Q: The target is an HTH lysR-type domain-containing protein from unclassified Acinetobacter, possibly one domain of it, and the binder is a nanobody. Residues are numbered sequentially along each chain as shown, not by an antibody scheme.
Target sequence: MDRNLQFLAPLNGINEKRLRYFYTVMMFGSMRKAADILNIEQSAMSRQIQLFESELKINLFKRKGRHIIPTEAAYLVLEYFKENKNRENELFDSLT
Starting nanobody: QVQLVESGGGLVQAGGSLRLSCAASGSISDRHTTGWYRQAPGKQRELVAAINIFGNTIYADSVKGRFTISRDNAKNTVYLQMNSLKPGDTAVYYCNLHDVTDDGEEDYWGQGTQVTVSS

In silico complex, binder last:
Amino acid sequence: MDRNLQFLAPLNGINEKRLRYFYTVMMFGSMRKAADILNIEQSAMSRQIQLFESELKINLFKRKGRHIIPTEAAYLVLEYFKENKNRENELFDSLT
Amino acid sequence: QVQLVESGGGLVQAGGSLRLSCAASGSISDRHTTGWYRQAPGKQRELVAAINIFGNTIYADSVKGRFTISRDNAKNTVYLQMNSLKPGDTAVYYCNLHDVTDDGEEDYWGQGTQVTVSS
């Protein structure tokens, strides 16, 4: 598999709904608050994050007492998402 | 313990602009997330926009591209610039601070400011 195609393939296969859930958890630092904002149960949010971790084959959060904290991998995923959104916006602006 | 005072609401014609301000009684620079929510009659309160301590933002799909959240830490104030307003933006707008500490999470809410967009 071409190295560039392998890199892009995981991004093309990323579940956009789970990425939005992940981003919301990162925004608020809280599974509970993110679930409230997205109008779903906290257990459903936790399950979706676990599924996202399995999909990416990485740990995005670790537990510290009653709280979760982002891993370094979580910040890399967040930065990559933000960069891709900026590239989409720049492309769209160039086409108009 | 933290008081939030909204201002800048009012009546505006569709296509117009408003700038909401939320002044906090204490520092907001170390608070995890500050943002704006809105509630129209008979509807649930919904997130409009938020900005966290790292500067990341989130917007409701219905306002993306039209609204901009910003923060002035020196003035302990969060702003919502609302452009290209539509009648569907009519609601009471609430400022919120969401803080995450070792003991739990806390939400502080303002009293709300009415925004009315006439057609």
Where does the nanobody sit, and how firm is the evidence?

A: Everything here, structures and binding effects alike, is computed, and none of it is measured. The modelled site centres on target helix residues Tyr23, Met27, Phe28, Arg32, Lys33 and Ile37, plus Gly29, Ser30 and the strand around His67. The binder's CDR1 residues His32 and Thr33 hydrogen-bond to the backbone of Phe28 and Met27. In CDR2, Ala50 touches Phe28, Ile58 fills in against Tyr23 and Met27, and Asn56 reaches Lys82. In CDR3, His98 lies on Lys33, Glu105 and Asp107 form salt bridges with the basic residues, and the loop backbone runs along Arg66 and His67.

Q: That start is the first template. Rate I58V+T101L: helps, hurts, or neutral?

A: Hurts, by a large predicted margin; the template stays. Ile58 sits against target Tyr23 and Met27, and Thr101 hydrogen-bonds to His67 through its own backbone. The mutant yields no trustworthy complex, so its new contacts can't be read. Valine is smaller than isoleucine and may fill the Tyr23/Met27 contact less well, but the two mutations aren't separated.

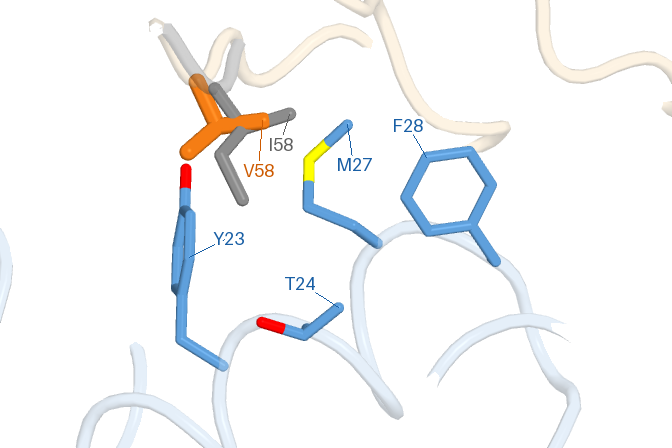
I58V laid onto the earlier design's pose, with the old side chain gray, the new one orange and target residues Tyr23, Thr24, Met27 and Phe28 blue. Dashes in these pictures mark polar contacts in a single prediction; the discussion ignores those that don't recur across predictions.

Q: Real talk, is F54K+H98Y+E105D bad news for binding?

A: No, it's neutral news: predicted binding is about the same, and the template stays. Tyr98 keeps the contact with target Lys33 and adds Phe28 and Ser30, including a hydrogen bond to Ser30. Asp105 keeps the salt bridge to Arg32 but loses Glu105's hydrogen bond to Ser30. Residue 54 only grazes Tyr75 either way. The gain at 98 may offset the loss at 105.

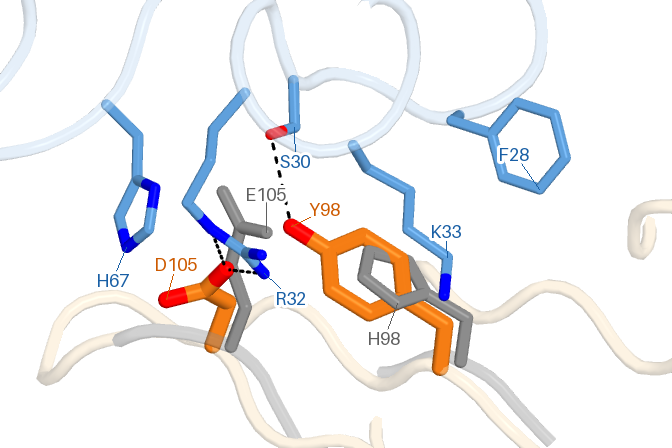
H98Y and E105D, with target residues Phe28, Ser30, Arg32, Lys33 and His67.

Q: Consider T57A+T101P+G104M. Does it raise, lower, or preserve binding to the target?

A: Lowers it, and the predicted drop is large; the template stays. Thr57 and Thr101 use their backbones to hydrogen-bond to target Tyr23 and His67, while Gly104 lies lightly by Arg66 and His67. No reliable arrangement emerges for the mutant. Proline restricts the backbone, which may disturb the loop at 101, though any of the three mutations could be responsible.

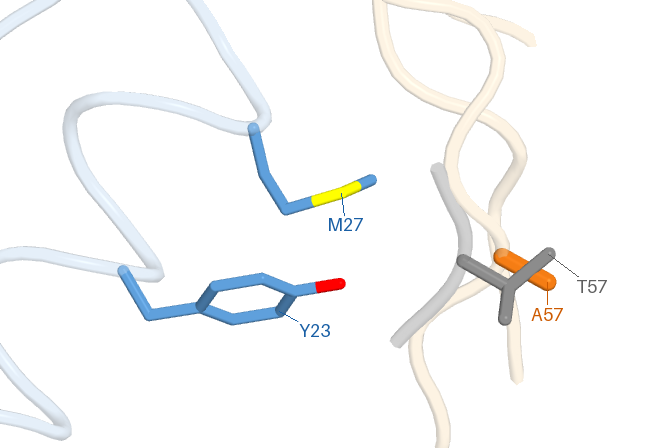
T57A laid onto the earlier design's pose, with target residues Tyr23 and Met27.

Q: Rate A50K+N96D+E105A: helps, hurts, or neutral?

A: Hurts, with a far weaker prediction; the template stays. Ala50 is a small contact on target Phe28, Asn96 is just within reach of Lys33, and Glu105 binds Ser30 and Arg32. The model cannot place this mutant with confidence. Alanine at 105 cannot form the salt bridge to Arg32, a likely cost, but the share due to each mutation is unknown.

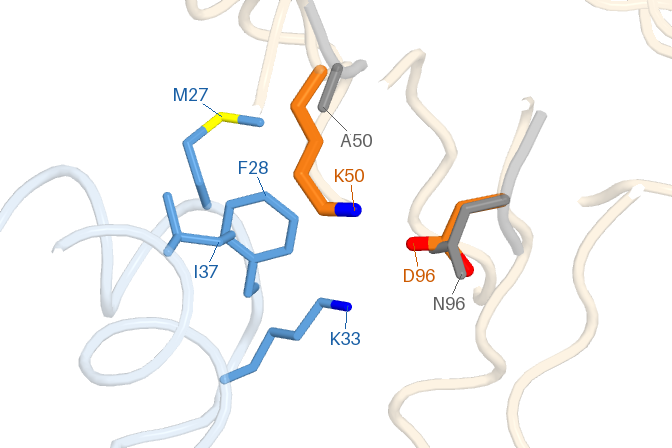
A50K and N96D laid onto the earlier design's pose, with target residues Met27, Phe28, Lys33 and Ile37.

Q: Real talk, is N52K+I58V+G104S bad news for binding?

A: Yes, binding suffers badly in the prediction, and the template stays. Asn52 hydrogen-bonds to the backbone of target Met27 and touches its side chain; Ile58 covers Tyr23 and Met27; Gly104 is peripheral, near Arg66 and His67. The mutant's interface is left unresolved. Lysine brings charge and length beside greasy Met27, a plausible problem, but not one this combination isolates.

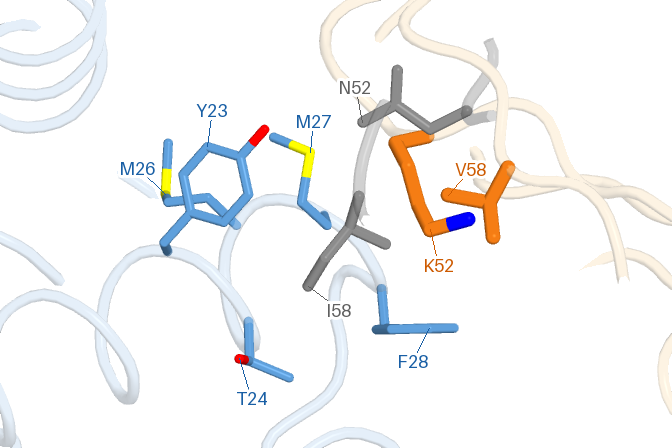
N52K and I58V, with target residues Tyr23, Thr24, Met26, Met27 and Phe28.

Q: Consider I58T+D103N+G104D. Does it raise, lower, or preserve binding to the target?

A: Lowers it, far below the template in the prediction, so the template stays. Ile58 supplies greasy contact to target Tyr23 and Met27, the backbone of Asp103 hydrogen-bonds to Arg66, and Gly104 skims Arg66 and His67. No dependable pose comes back. Threonine is more polar than isoleucine and probably suits the Met27 surface less, yet the CDR3 mutations may matter as much.

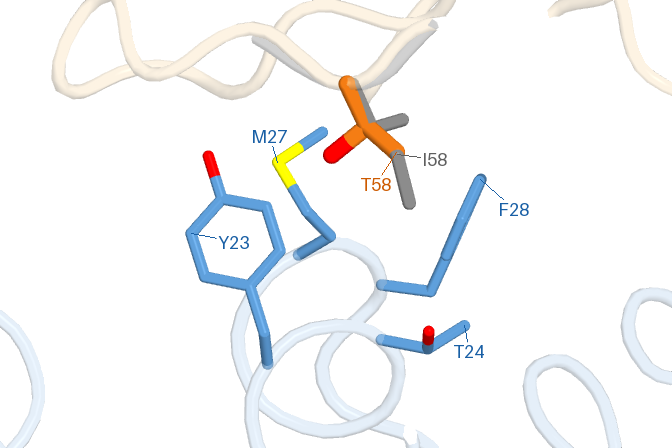
I58T laid onto the earlier design's pose, with target residues Tyr23, Thr24, Met27 and Phe28.

Q: Rate T33A+D102S+G104A: helps, hurts, or neutral?

A: Hurts, and the predicted loss is large; the template stays. Thr33's side chain hydrogen-bonds to the backbone of target Met27 and rests on Phe28. Asp102 meets His67 through its backbone, with Gly104 close by. Where the mutant would sit is uncertain. Alanine has no hydroxyl to make the Thr33 hydrogen bond, a likely contributor, though the CDR3 mutations confound it.

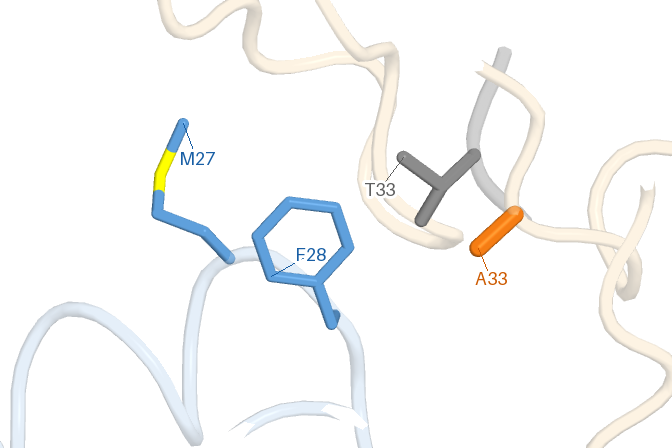
T33A, with target residues Met27 and Phe28.

Q: Real talk, is T57S+D103N+G104S bad news for binding?

A: Yes, the mutant is predicted to bind far worse, and the template stays. Thr57 and Asp103 hydrogen-bond through their backbones to target Tyr23 and Arg66, and Gly104 brushes Arg66 and His67. The model gives no convincing complex. These are modest swaps, and the contacts don't show which one does the damage.

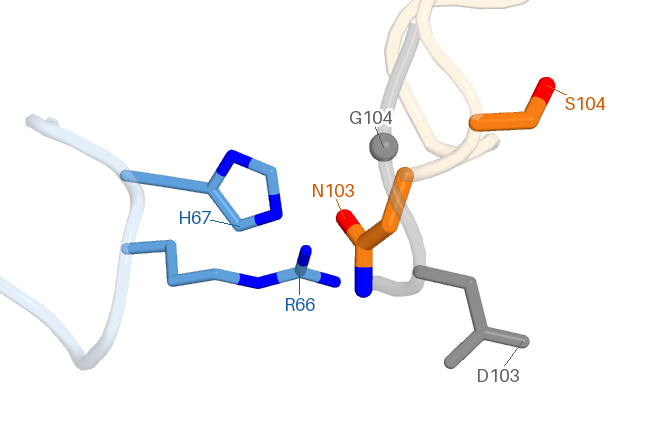
D103N and G104S laid onto the earlier design's pose, with target residues Arg66 and His67.

Q: Consider H32F+I58L. Does it raise, lower, or preserve binding to the target?

A: Preserves it: predicted binding is about the same, so the template stays. Phe32 loses His32's contact with target Phe28 and the hydrogen bond to its backbone, but His98 picks up a hydrogen bond to that backbone. Leu58 still covers Tyr23 and Met27, as expected of a similarly sized greasy side chain. Hydrogen bonds from Asn52, Thr101 and Asp103 disappear, yet the overall prediction holds.

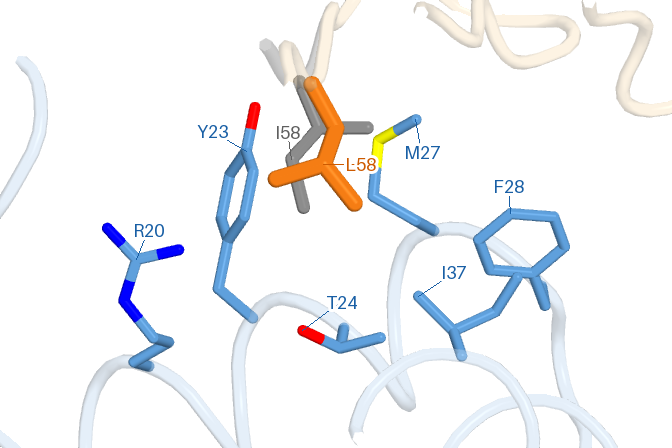
I58L, with target residues Arg20, Tyr23, Thr24, Met27, Phe28 and Ile37.

Q: Rate F54H+H98F+V100I: helps, hurts, or neutral?

A: Helps: predicted binding is better, and all three mutations enter the template. Phe98 keeps His98's contact with target Lys33 and spreads onto Phe28 and Ser30. Ile100 turns Val100's light touch into firmer contact with Gly29 and His67. His54 has no lasting contact. The larger greasy surface in CDR3 probably outweighs the loss of Asp103's hydrogen bond to Arg66 and a new like-charge approach between binder Lys64 and target Arg20.

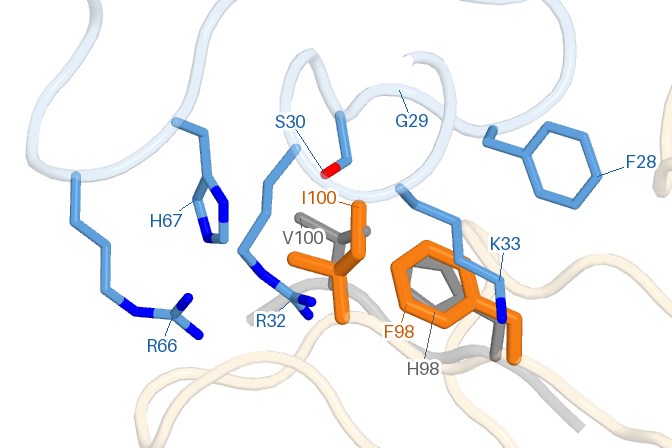
H98F and V100I, with target residues Phe28, Gly29, Ser30, Arg32, Lys33, Arg66 and His67.

Q: Against that new template, real talk, is T57A+T101A+G104T bad news for binding?

A: Yes, predicted binding falls a long way, and the template stays. The binder shifts on the target. Ala57 no longer hydrogen-bonds to Tyr23 and only skims Met27; Thr33 loses its hydrogen bond to Met27, and Phe98 its contact with Phe28. Ala101 does gain a backbone hydrogen bond to His67, and Asn96 one to Lys33. The lost CDR1 and CDR3 contacts plausibly cost more than these gains, but no single mutation can be blamed.

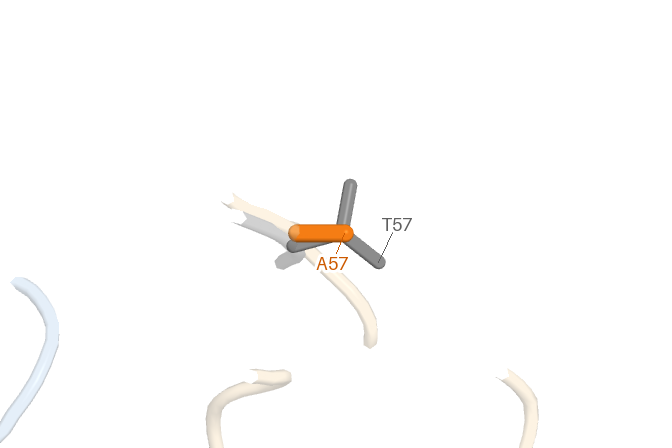
T57A with the old binder laid onto the new pose, where no target residue is close enough to be drawn.

Q: Consider R31Y+T33W+G104Q. Does it raise, lower, or preserve binding to the target?

A: Lowers it, by a wide predicted margin; the template stays. Only Thr33 has steady contacts in the template, a hydrogen bond to the backbone of target Met27 and contact with Phe28. Arg31 and Gly104 have none. The mutant's placement can't be trusted. Tryptophan is much bulkier than threonine and may not fit there, though the other mutations came with it.

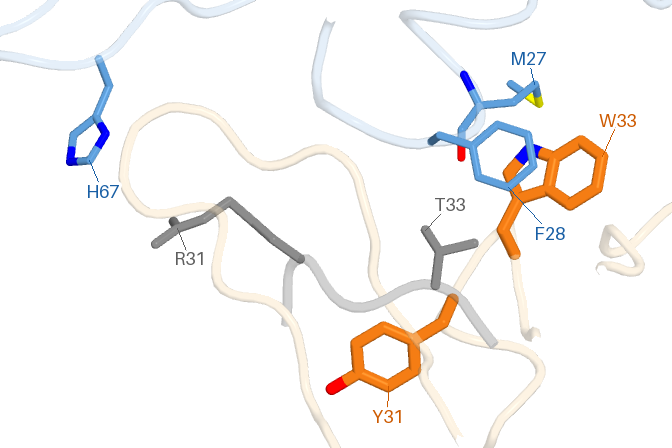
T33W and R31Y, with target residues Met27, Phe28 and His67.

Q: Rate Y59W+I100R+D102E: helps, hurts, or neutral?

A: Hurts, with a severe predicted loss; the template stays. Ile100 is the one with steady contact, against target Gly29 and His67; Tyr59 and Asp102 have none. No credible pose results. Arginine swaps a greasy side chain for a charged one at that contact, a likely handicap, but this mutant doesn't test it alone.

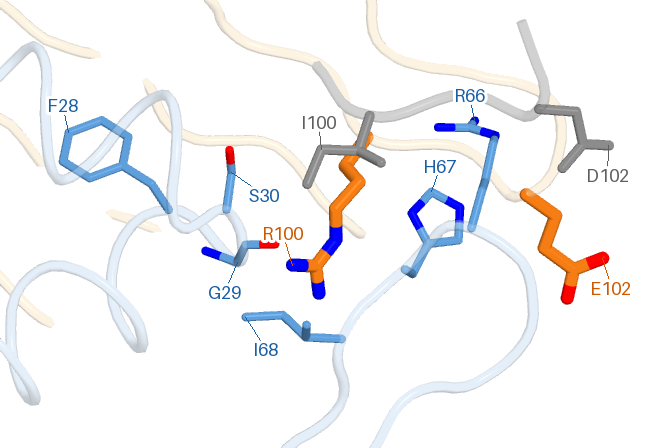
I100R and D102E laid onto the earlier design's pose, with target residues Phe28, Gly29, Ser30, Arg66, His67 and Ile68.

Q: Real talk, is A50D+D103W+E105W bad news for binding?

A: Yes, the mutant is predicted to be far worse, and the template stays. Ala50 touches target Phe28, and Glu105 pairs with Ser30 and Arg32, while Asp103 has no steady partner. The model finds no firm answer for the complex. Tryptophan cannot replace Glu105's negative charge beside Arg32, a probable part of the loss, alongside two other untested changes.

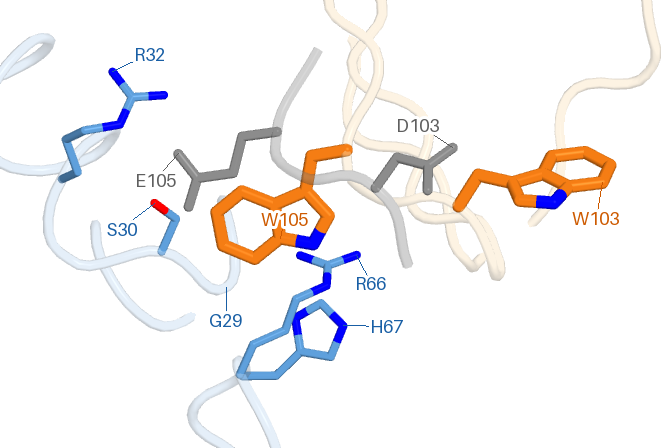
E105W and D103W laid onto the earlier design's pose, with target residues Gly29, Ser30, Arg32, Arg66 and His67.

Q: Consider D30S+E106Y. Does it raise, lower, or preserve binding to the target?

A: Raises it: predicted binding is better, and both mutations join the template. Neither residue has a steady target contact before or after. The visible change is next door, where binder Arg31 gains a hydrogen bond to the backbone of target Ile68. Removing Asp30's charge might free Arg31 for that, but the contacts don't settle it.

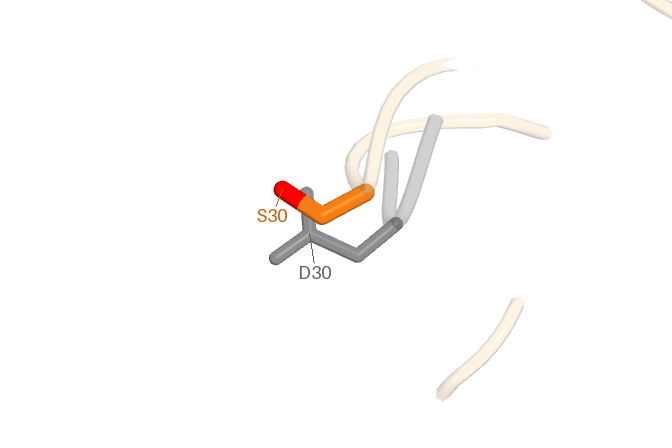
D30S, where no target residue is close enough to be drawn.

Q: With those in the template, rate T34R+I58L+D99Q: helps, hurts, or neutral?

A: Helps: the prediction improves again, and all three mutations are kept. Leu58 touches both target Tyr23 and Met27, where Ile58 had been holding only Met27. Residues 34 and 99 have no steady contact either way. Ala50 loses Phe28, and Asn52 its hydrogen bond to Met27's backbone, so the contacts explain the gain only partly.

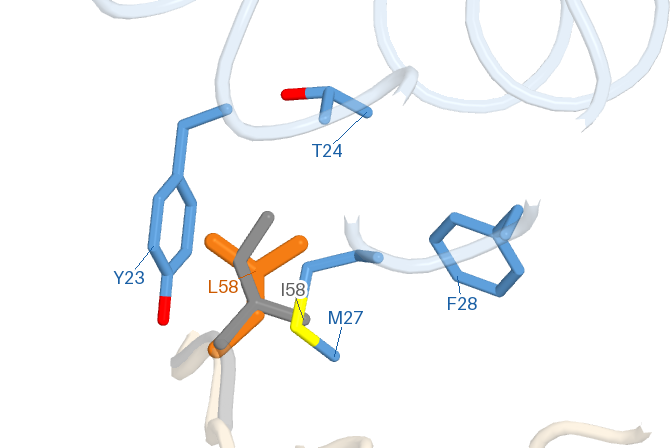
I58L, with target residues Tyr23, Thr24, Met27 and Phe28.

Q: Real talk, is N52S+I100P+G104Q bad news for binding?

A: Yes, binding suffers plainly in the prediction, and the template stays. Ser52 still touches target Met27, and residue 104 only skims His67 as before. Pro100, however, thins Ile100's contact with Gly29 and His67 to a glancing one. That lost greasy contact is a reasonable suspect, not a proven one.

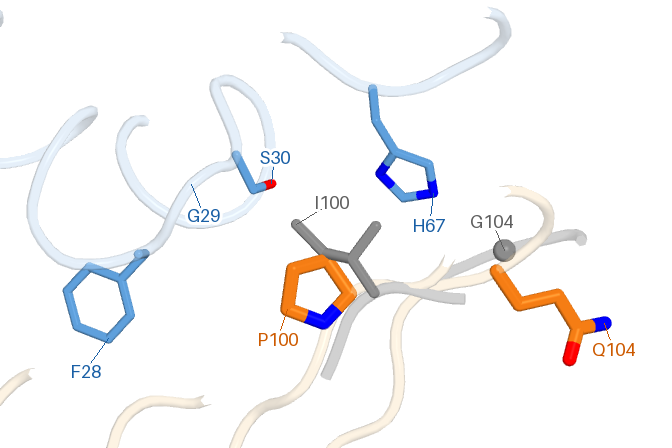
I100P and G104Q, with target residues Phe28, Gly29, Ser30 and His67.

Q: Consider N52F+I100M. Does it raise, lower, or preserve binding to the target?

A: Lowers it, and the predicted fall is large; the template stays. Phe52 still meets target Met27, and Met100 still meets Gly29 and His67. Binder Lys64 does come near target Lys85, an unfavourable pairing of like charges, but the listed contacts otherwise look intact and don't account for so big a drop.

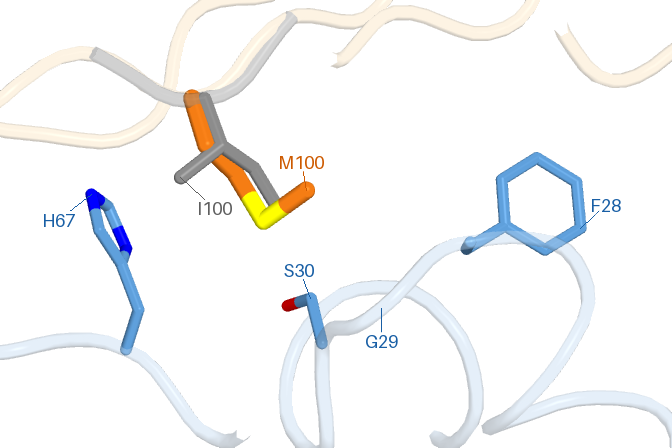
I100M, with target residues Phe28, Gly29, Ser30 and His67.

Q: Rate R31N+N52G+F98N: helps, hurts, or neutral?

A: Hurts, with a far weaker prediction; the template stays. The binder shifts. Asn31 loses the hydrogen bond to target Ile68, Gly52 barely reaches Met27, and Asn98 keeps Lys33 but gives up Phe28 and Ser30. Hydrogen bonds from Thr33 to Met27 and Asn56 to Lys82 also go. Asparagine lacks phenylalanine's broad greasy ring, which probably contributes, but three mutations share the blame.

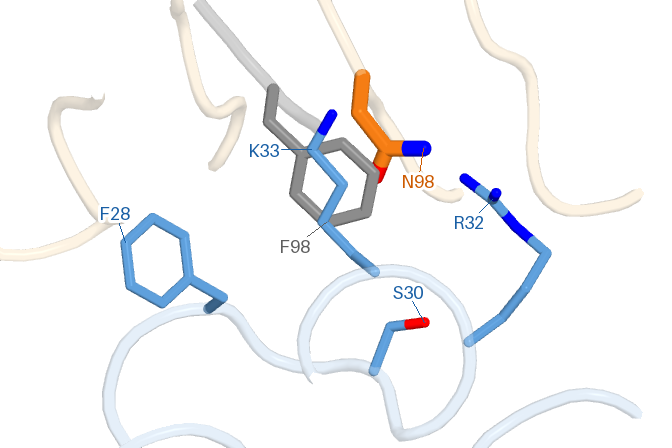
F98N, with target residues Phe28, Ser30, Arg32 and Lys33.

Q: Which design is the overall best, then?

A: The template from T34R+I58L+D99Q, which also carries F54H+H98F+V100I and D30S+E106Y. It is predicted to bind far better than the start, with a confident modelled interface.
Final nanobody: QVQLVESGGGLVQAGGSLRLSCAASGSISSRHTRGWYRQAPGKQRELVAAINIHGNTLYADSVKGRFTISRDNAKNTVYLQMNSLKPGDTAVYYCNLFQITDDGEYDYWGQGTQVTVSS

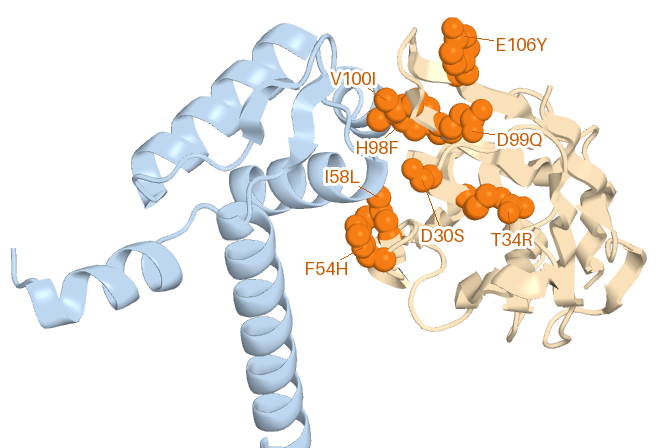
The whole final complex, with the target pale blue, the binder pale orange and the side chains that differ from the start as orange spheres.

Q: What does this target want from a binder?

A: The predictions favor a greasy, aromatic-rich centre with acids at its basic edge. At binder position 98, an aromatic side chain suits target Phe28, Ser30 and Lys33: tyrosine holds level and phenylalanine appears in a winning set, while asparagine appears in a losing one. At 100, isoleucine suits Gly29 and His67; arginine, proline and methionine all sit in losing mutants. At 58, leucine is the safest choice against Tyr23 and Met27, with valine and threonine only in failures.

Keep an acid at 105 for Arg32: aspartate is tolerated, whereas alanine and tryptophan occur only in large losses. Asp107, never varied, also pairs with Lys33 in the final model. Keep Thr33 for Met27 and Phe28, and leave Asn52, Thr57, Thr101 and Gly104 alone, since every mutant changing them is predicted to do worse. Avoid charge at 50, where lysine and aspartate both accompany failures. Most of these mutations came in groups, so these are leanings to test singly, not settled rules.